The target is an HMA (heavy-metal-associated) domain-containing protein from Verrucomicrobiota, and the sequence used here may be just one domain of it. The binder is an antibody Fv.

Target sequence: MKHHGFDELDLMIPELHDPEQEARAGAALRGISGIESVRFVTGGALVTYRADSVSKDEICHTLRQAGFRASTFQDSFSGATGVSSD

Starting Fv: VH: QVQLVETGGGLVQPGGSLRLSCEASEINIGNLVMTWVRQAPGKGLEWVSLIVGKRFSDLSDSLKGRFTVSRDNSKNTMNLEMNSLRAGDTAVYYCAREVIGRNYYSDVWGQGTTVTVSS VL: AIQLTQSPSSLSASVGDRVTITCQATHDYYSYLNWYQQKPGKAPKLLIYDASKLQTGVPSRFSGSGFGTTFTFTISSLQPEDIATYFCHQDVGSRSIFGPGTKVEIK

The predicted pose of the binder on its target:
């Protein structure tokens, strides 16, 4: 069955290593219409969003404007999976 | 309805290894946030680790290098590999599901599995 | 370091008494706080989430309030089945932190 309206985005965000940086990133993302949830980990986040309201490029752009590096996990090597910052 | 069941606890010597499993029923854990929390005898709750979605995990700083958390979607389980066990690792180990929203909280808990590290 | 404290560490009260537990964070992390009940020999059970919201199926005698660094948990009329240890909990970004617990007993 298709999931209605929600996509998941695994983001690598190297600056996320303390609560203050996570709060800043969260504040930046709360300004985006279409974000359903954000779960932080050290160095990254899982973002659930409505693809008909916001794109992953807009999400990454917003984080970069707030001073964070942001890359997706699926942008790795041709023919391989892994870290997208390659 | 939703149930979490931990297995794999037991008695082990210092320096030994154990693998704990948390099997979920009535939910698919593939994209969930799942956590391990432990409780030493007579002590409070201590966060151990979590898994987030498909790719992310994290561990308490004091346990990095000794413990590893993982997910097996084919078995619908979360696993905790524990190596170089010490007496201080003796505890009941619980798994729990977190609800993702404005904040995170654990709304479903297993009944726990006991790990005892002694000679 | 990120820490939660609770006061009191233990208390003894009569059936029908109002019980209040305080949880203190060392810093304002702009995060809500949760409360769990753990009865002897049992797993923790969620009672209050997001500082003040009652989990489904939890009796209305339980309540919570607070913001910033100071949070309170109240049992309006203590019942015999409320003998337990109560833990506050805060998820601060990638970290999950529990208070040390407050043991509640009946006189």
């Amino acid at each position: 069955m298709k999931h209605h309206g929600f996509d998941e985005l695994d983001l690598m965000i190297p600056e996320l290593h303390d609560p203050e940086q996570e709060a800043r990133a969260g504040a930046a993302l709360r300004g985006i219409s279409g974000i359903e949830s954000v779960r932080f980990v050290t160095g990254g986040a899982l973002v659930t969003y409505r693809a008909d309201s916001v794109s992953k490029d807009e999400i990454c752009h917003t984080l970069r404007q707030a001073g964070f590096r942001a890359s997706t996990f699926q942008d790795s090597f041709s023919g391989a999976t892994g870290v997208s910052s390659d | 309805q939703v149930q979490l069941v931990e297995t794999g606890g037991g008695l082990v010597q210092p320096g030994g290894s154990l693998r704990l499993s948390c099997e979920a029923s009535e939910i698919n854990i593939g994209n969930l946030v799942m956590t391990w929390v432990r409780q030493a005898p007579g002590k409070g709750l201590e966060w151990v680790s979590l898994i987030v979605g498909k790719r992310f995990s994290d561990l308490s700083d004091s346990l990095k290098g000794r413990f590893t958390v993982s997910r097996d979607n084919s078995k619908n389980t979360m696993n905790l590999e524990m190596n170089s066990l010490r007496a201080g690792d003796t505890a009941v180990y619980y798994c729990a599901r977190e609800v993702i929203g404005r904040n995170y909280y654990s709304d479903v808990w297993g009944q726990g599995t006991t790990v005892t590290v002694s000679s | 370091a990120i820490q939660l404290t609770q006061s009191p560490s233990s208390l003894s009260a009569s059936v029908g008494d109002r019980v209040t537990i305080t949880c203190q964070a060392t810093h304002d992390y702009y995060s809500y706080l949760n409360w769990y009940q753990q009865k002897p020999g049992k797993a923790p059970k969620l009672l209050i989430y997001d500082a003040s919201k009652l989990q489904t199926g939890v009796p209305s005698r339980f309540s919570g309030s607070g913001f910033g660094t100071t949070f309170t948990f109240t049992i309006s009329s203590l019942q015999p089945e409320d003998i337990a240890t109560y833990f506050c909990h805060q998820d601060v970004g990638s970290r999950s932190i529990f208070g040390p617990g407050t043991k509640v007993e009946i006189k």

The site spans a set of strands carrying target Asp10 and the stretch from Ser37 to Leu46, a helix carrying Pro19 and Glu22, and nearby loops. In the starting design, CDR-H2 lies against Asp10 and Val41, while CDR-H3 and CDR-L3 meet around Arg39. Every structure and outcome below is computed by a model, and none has been measured at the bench.

The prefixes H: and L: mark the antibody's heavy and light chains, and residues without a prefix belong to the target. Numbering is sequential along each chain and follows no antibody scheme. Each variant is compared with the parent, meaning the best design up to that point.

## Variant 1: H:F56Y

H:F56Y is predicted to be damaging. In the parent, H:Phe56 of CDR-H2 rests against Asp10, Val41, Gly44 and Ala45, a shallow and largely nonpolar patch. Tyrosine keeps the ring and adds only a hydroxyl, yet the model can no longer place the antibody with confidence. The ring's tip may have little room for a polar group, though no reliable structure confirms this. The parent keeps phenylalanine.

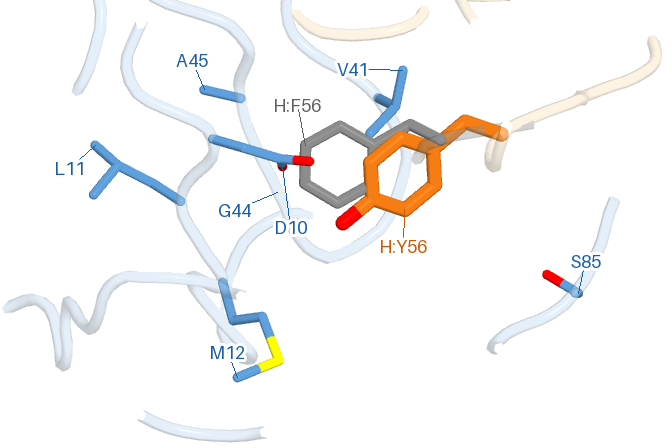
H:F56Y near Asp10, Val41, Gly44 and Ala45, with the old side chain in gray, the new one in orange and target residues in blue. Throughout, dashed lines are the polar contacts of just the one model drawn; the text counts only contacts that most of the models share.

## Variant 2: H:N31R and H:G53N

With H:N31R and H:G53N together, the antibody is more likely to bind, by the model. Neither H:Asn31 in CDR-H1 nor H:Gly53 in CDR-H2 has a consistent contact in the parent. Now H:Arg31 forms a hydrogen bond with His3, and H:Asn53 forms one with Asp10. Nearby, H:Leu50 comes into contact with Arg39, while H:Val52 leaves Val41.

Both edits put a hydrogen-bond donor within reach of a polar target group, which plausibly explains the gain. Because they arrive together, neither can be credited alone. Both are carried forward.

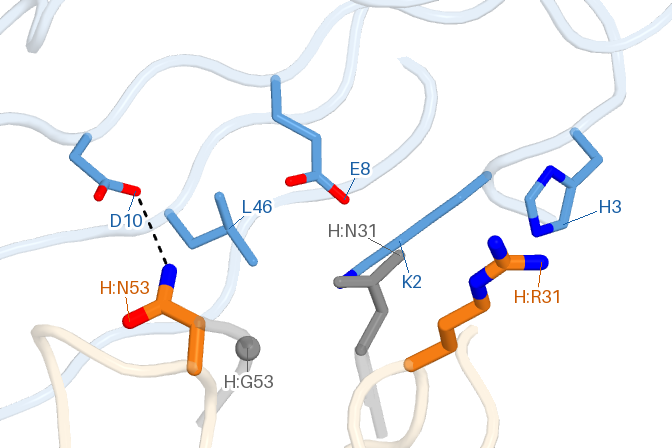
H:N31R and H:G53N, shown with His3, Glu8, Asp10 and Leu46.

## Variant 3: H:R55Y and H:Y104W

The pair H:R55Y and H:Y104W is computed to be strongly unfavorable. In the parent, H:Arg55 of CDR-H2 forms a salt bridge with Asp10 and leans on Phe73. H:Tyr104 of CDR-H3 lies against Val38 and Arg39 and hydrogen-bonds to their backbone.

The variant has no dependable binding mode. Tyrosine cannot supply arginine's positive charge, and tryptophan replaces a hydroxyl-bearing ring with a broader one, so either edit could be responsible. Both are discarded.

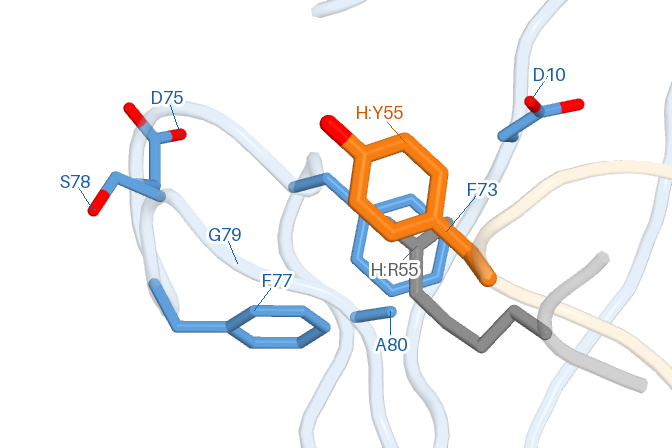
H:R55Y, shown with Asp10, Phe73 and Phe77.

## Variant 4: H:V99R

H:V99R makes binding much less likely, by the model. This CDR-H3 position has no lasting contact with the target as either valine or arginine. Elsewhere, H:Val52 loses touch with Arg39 and L:Tyr29 reaches Pro19, small changes that do not explain so large a setback. Valine may help shape the loop that presents its neighbor H:Glu98 to Arg39, and it stays in the parent.

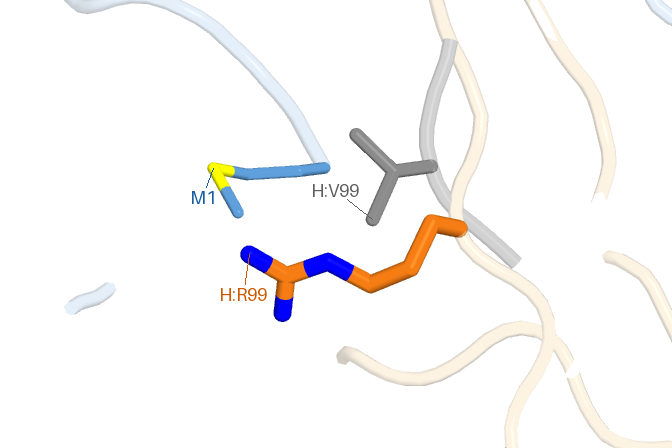
H:V99R, shown with Met1.

## Variant 5: H:Y104L

The single edit H:Y104L is predicted to be highly damaging. Leucine is still hydrophobic, but it has neither the flat ring that lies along Val38 and Arg39 nor a hydroxyl to offer their backbone. The model finds no convincing arrangement for the complex. Nonpolar bulk alone appears insufficient beside this strand, and tyrosine is retained.

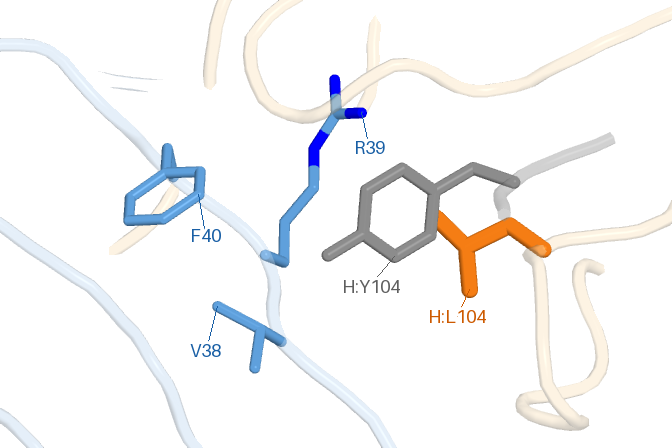
H:Y104L beside Val38, Arg39 and Phe40.

## Variant 6: H:V33D

The model rates H:V33D as very unfavorable. H:Val33 in CDR-H1 makes no regular contact in the parent, although it sits near Arg39. An aspartate might in principle pair with that arginine, but the docking becomes uncertain instead. One possible reason is that a small nonpolar side chain is needed here to fit among the antibody's own loops. The edit is dropped.

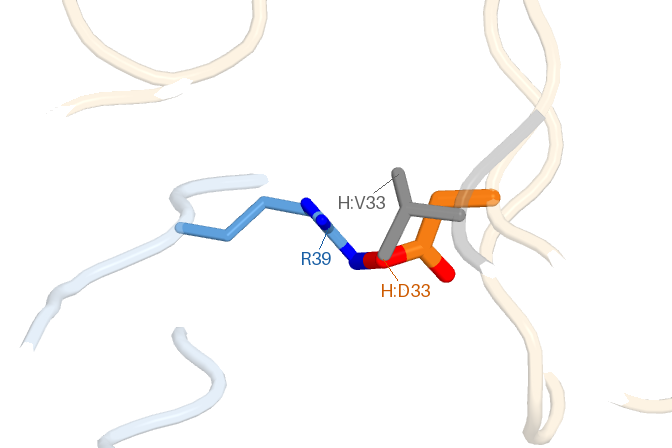
H:V33D, shown with Arg39.

## Variant 7: H:L50E

H:L50E leaves the antibody far less likely to bind, by the model. H:Leu50 in CDR-H2 touches Arg39, and with glutamate in its place no trustworthy complex emerges.

Arg39 already has salt bridges to H:Glu98 and L:Asp91. Another carboxylate may crowd these acids while removing a nonpolar surface that suits the arginine's hydrocarbon stem. Having an opposite charge nearby does not guarantee a useful salt bridge. Leucine remains.

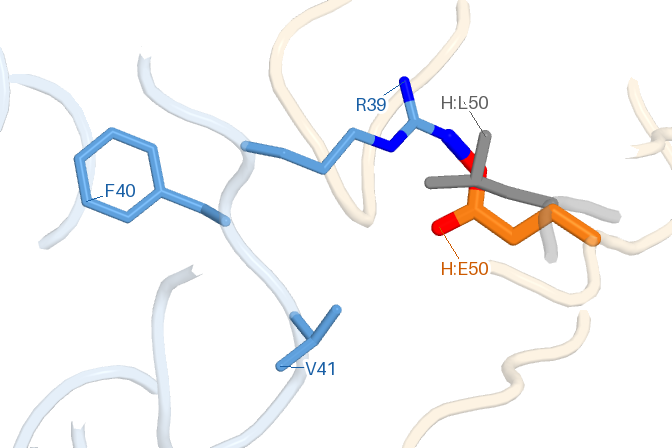
H:L50E next to Arg39, Phe40 and Val41.

## Variant 8: H:F56I

A large penalty is computed for H:F56I. Isoleucine still meets Asp10 and Val41 and also reaches Leu46, but it gives up the ring's contacts with Gly44 and Ala45. The antibody moves on the target, and H:Val52 separates from Arg39.

Glycine and alanine leave the target's backbone accessible, and a flat ring can probably settle there more closely than a branched side chain. The parent is unchanged.

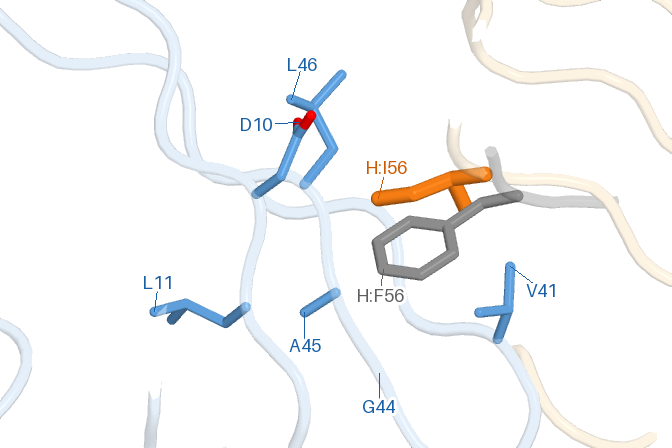
H:F56I among Asp10, Val41, Gly44, Ala45 and Leu46.

## Variant 9: H:F56H

H:F56H is predicted to be damaging, though less so than isoleucine. Histidine stays against Val41 and Gly44 and makes hydrogen bonds to Asp10 and the backbone of Leu11, but it loses Ala45. The new bonds apparently do not repay the change to a smaller, more polar ring, since polar groups must shed water to make them. Phenylalanine is kept.

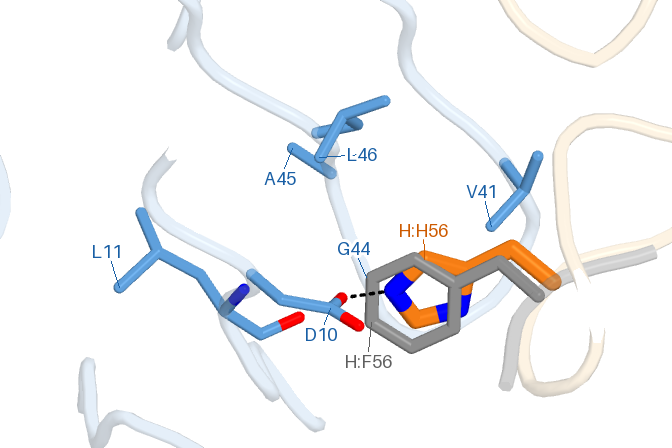
H:F56H, shown with Asp10, Leu11, Val41, Gly44 and Ala45.

## Variant 10: L:G93L

L:G93L is predicted to be advantageous. In the parent, L:Gly93 of CDR-L3 offers only a backbone hydrogen bond to Arg39. Leucine nestles among Leu16, His17, Asp18, Glu22, Phe40, Val41 and Thr42, and its backbone bonds to Glu22 and Thr42.

The antibody repositions as a result. L:His27 reaches Pro19, and L:Tyr29 touches and hydrogen-bonds to Glu22. In exchange, H:Leu50 leaves Arg39, and H:Asp58 loses both Val41 and its bond to the Thr42 backbone. The likely benefit is that leucine fills a recess between helix and strand that glycine left empty. This variant becomes the parent.

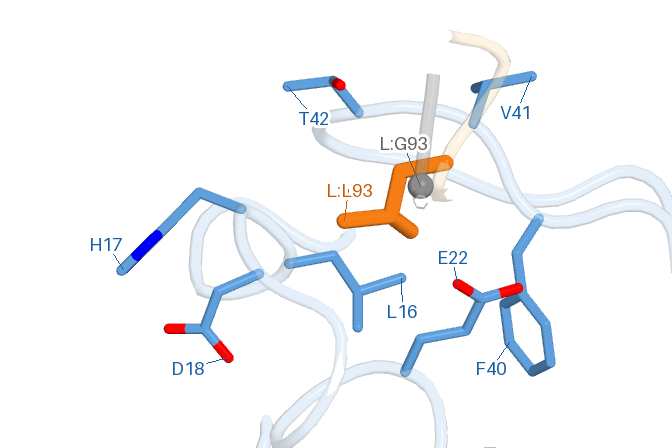
L:G93L among Leu16, His17, Asp18, Glu22, Phe40, Val41 and Thr42, with the old binder superimposed on the new pose.

## Variant 11: H:Y104D

H:Y104D is computed to be severely unfavorable. In the current parent, H:Tyr104 lies against Arg39 and hydrogen-bonds to the backbone of Val38 and Phe40. With aspartate, the model cannot settle on a complex. Aspartate is short, has no ring, and cannot donate a hydrogen bond when charged. Taken with the leucine result, this suggests that the position needs tyrosine's combination of reach, flat surface and hydroxyl, so it stays.

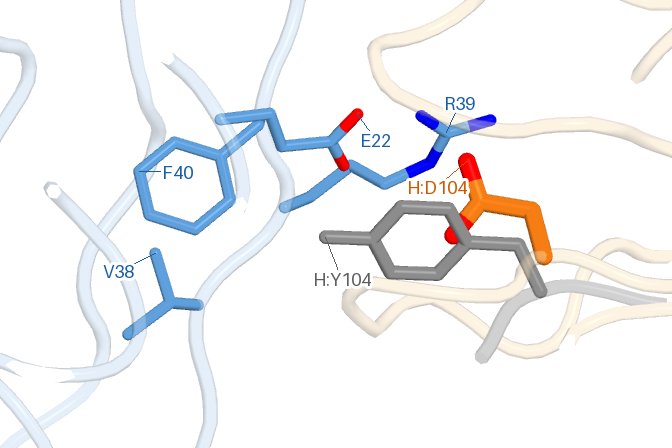
H:Y104D near Val38, Arg39 and Phe40, with the variant superimposed on the parent's pose.

## Variant 12: L:S96W

With L:S96W, binding is less likely, by the model. L:Ser96 in CDR-L3 has no persistent target contact, and the much larger tryptophan only grazes Arg39. Meanwhile H:Ile100 loses Arg39, H:Tyr104 loses its bond to the Phe40 backbone, and L:Asp91 ends up close to the similarly charged Glu22. The added bulk seems to disturb its neighbors while contributing little itself. Serine is retained.

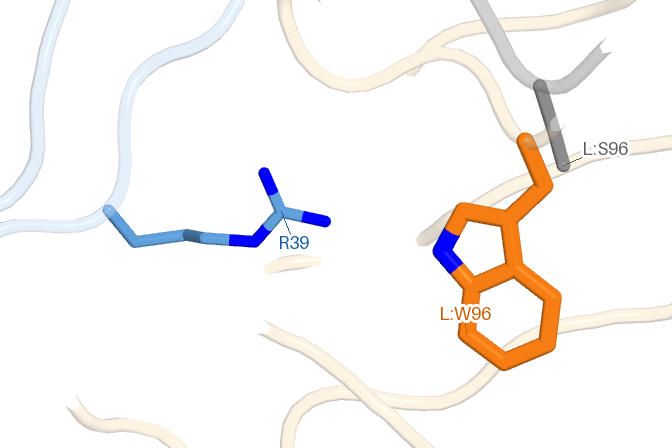
L:S96W beside Arg39.

## Variant 13: H:R55G

The model predicts heavy damage from H:R55G. Removing the side chain eliminates the means of forming a salt bridge with Asp10 and of resting on Phe73, and the antibody's placement becomes unreliable. Glycine may also loosen CDR-H2. Unlike the earlier paired change, this edit isolates the position and points to the arginine as an important anchor. It remains in the parent.

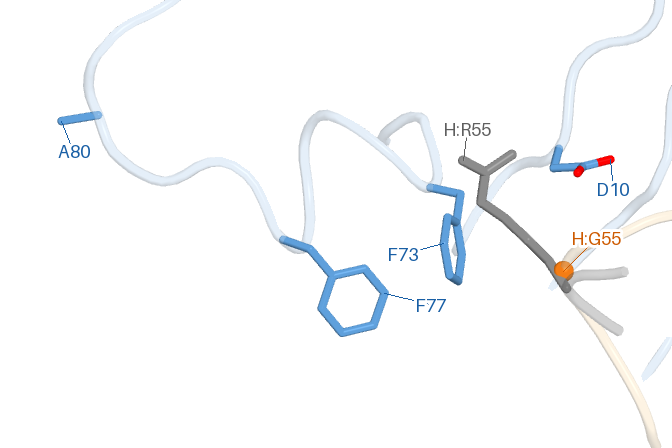
H:R55G, shown with Asp10, Phe73 and Phe77.

## Variant 14: L:L93F

L:L93F is computed to be unfavorable. Phenylalanine lies on the helix at Pro19, Glu22 and Ala23, abandoning leucine's contacts with the Leu16 loop and the strand, along with its backbone hydrogen bonds. H:Leu50 and H:Asp58 recover the contacts they lost when leucine arrived, while L:Tyr29 no longer rests on Glu22 and L:Tyr30 leaves Ala23.

The rigid ring probably cannot enter the recess that leucine fills. Leucine, intermediate in size between glycine and phenylalanine, is kept.

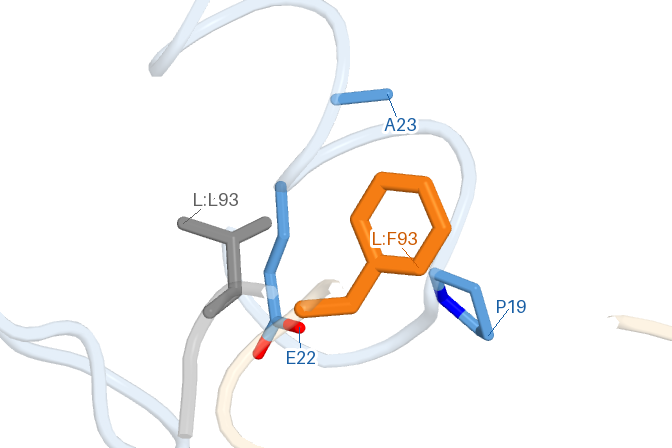
L:L93F against Pro19, Glu22 and Ala23, with the old binder superimposed on the new pose.

## Variant 15: H:V33Y

The antibody carrying H:V33Y is much less likely to bind, by the model. H:Val33 now brushes Arg39, and replacing it with tyrosine leaves no well-defined complex. That slight contact hardly accounts for the loss. Since both a charged residue and a large aromatic one fare badly here, the position may be a tight space suited to a compact nonpolar side chain. Valine stays.

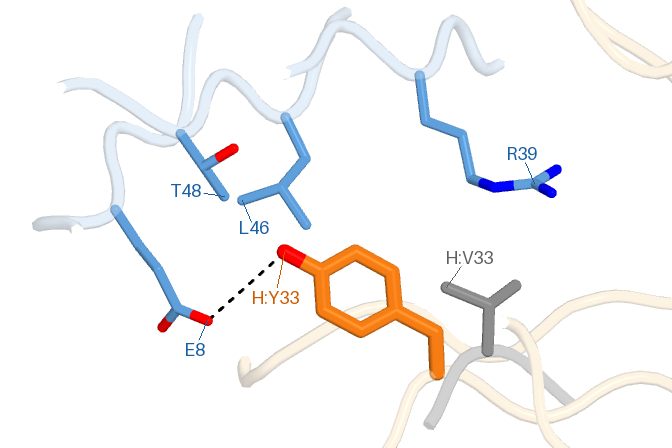
H:V33Y, shown with Glu8, Arg39, Leu46 and Thr48.

## Variant 16: H:F56N

H:F56N is predicted to be very damaging. In this parent, H:Phe56 covers Asp10, Val41, Gly44, Ala45, Leu46 and Phe73. Asparagine trades all of that for a hydrogen bond to Asp10.

A pattern emerges at this position: the aromatic replacements, tyrosine and histidine, cost less than isoleucine and asparagine, which lack a ring. The patch appears to prefer a side chain that is both flat and nonpolar, and phenylalanine is again retained.

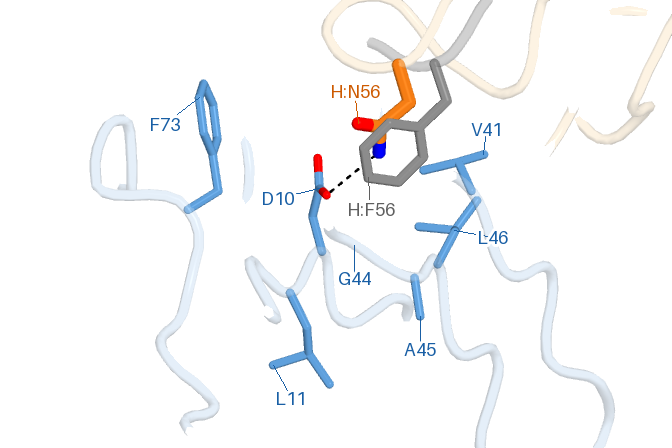
H:F56N near Asp10, Val41, Gly44, Ala45, Leu46 and Phe73.

## Variant 17: L:D91E

L:D91E is computed to be favorable. This CDR-L3 residue forms a salt bridge with Arg39 both before and after the edit, so the visible changes lie around it. The backbone of L:Leu93 gains a hydrogen bond to Arg39 and loses its bond to the Thr42 backbone, which L:Ser94 now engages. H:Glu98 keeps its salt bridge but sits less snugly against Arg39, and L:Tyr29 no longer lies against Glu22.

Glutamate's extra methylene may let the loop settle more comfortably while preserving the charge pair. The edit is carried forward.

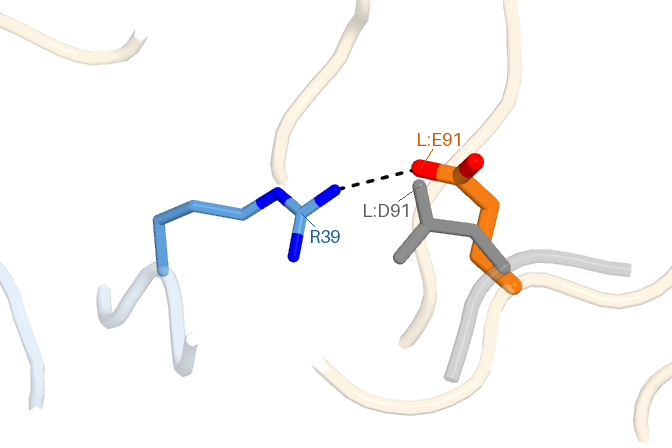
L:D91E beside Arg39.

## The resulting design

The best design combines H:N31R, H:G53N, L:G93L and L:D91E. By the model, it is far more likely to bind than the starting antibody, and its interface is predicted with confidence.

Final Fv: VH: QVQLVETGGGLVQPGGSLRLSCEASEINIGRLVMTWVRQAPGKGLEWVSLIVNKRFSDLSDSLKGRFTVSRDNSKNTMNLEMNSLRAGDTAVYYCAREVIGRNYYSDVWGQGTTVTVSS VL: AIQLTQSPSSLSASVGDRVTITCQATHDYYSYLNWYQQKPGKAPKLLIYDASKLQTGVPSRFSGSGFGTTFTFTISSLQPEDIATYFCHQEVLSRSIFGPGTKVEIK

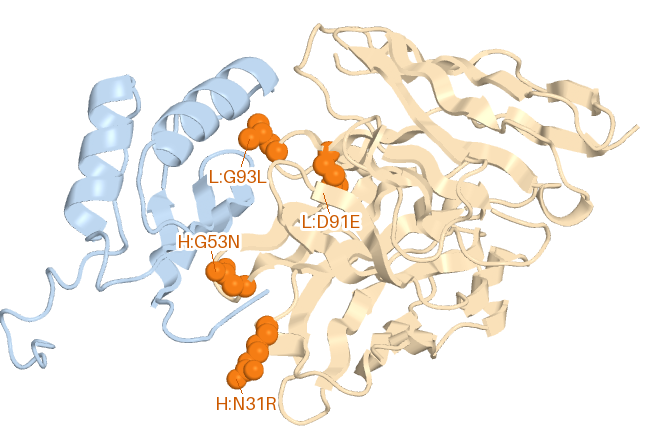
The final complex, with the target in pale blue, the binder in pale orange and side chains that differ from the start as orange spheres.

## What this target wants from a binder

The predictions favor an interface built around Arg39. Acidic side chains at H:98 and L:91 pair with its charge, with glutamate preferred to aspartate at L:91. H:Leu50, H:Val52 and H:Ile100 give it nonpolar surroundings, and H:Tyr104 lies alongside while bonding to the strand's backbone.

Around Asp10, the model favors a positively charged arginine at H:55 and a flat, nonpolar phenylalanine at H:56 covering Val41, Gly44 and Ala45. H:Asn53 adds a hydrogen bond to Asp10. Its benefit was never separated from that of H:Arg31, whose bond to His3 is not among the final contacts. Between the helix and Thr42, a medium-sized aliphatic side chain, leucine at L:93, is predicted to fit better than glycine or phenylalanine.

The predictions argue against placing extra acids near Arg39 at H:33, H:50 or H:104, adding large rings at H:33 or L:96, and exchanging the nonpolar ring at H:56 for hydrogen bonds. They also call for care with residues that make little or no target contact, such as H:Val33 and H:Val99, which may be supporting the loops that do.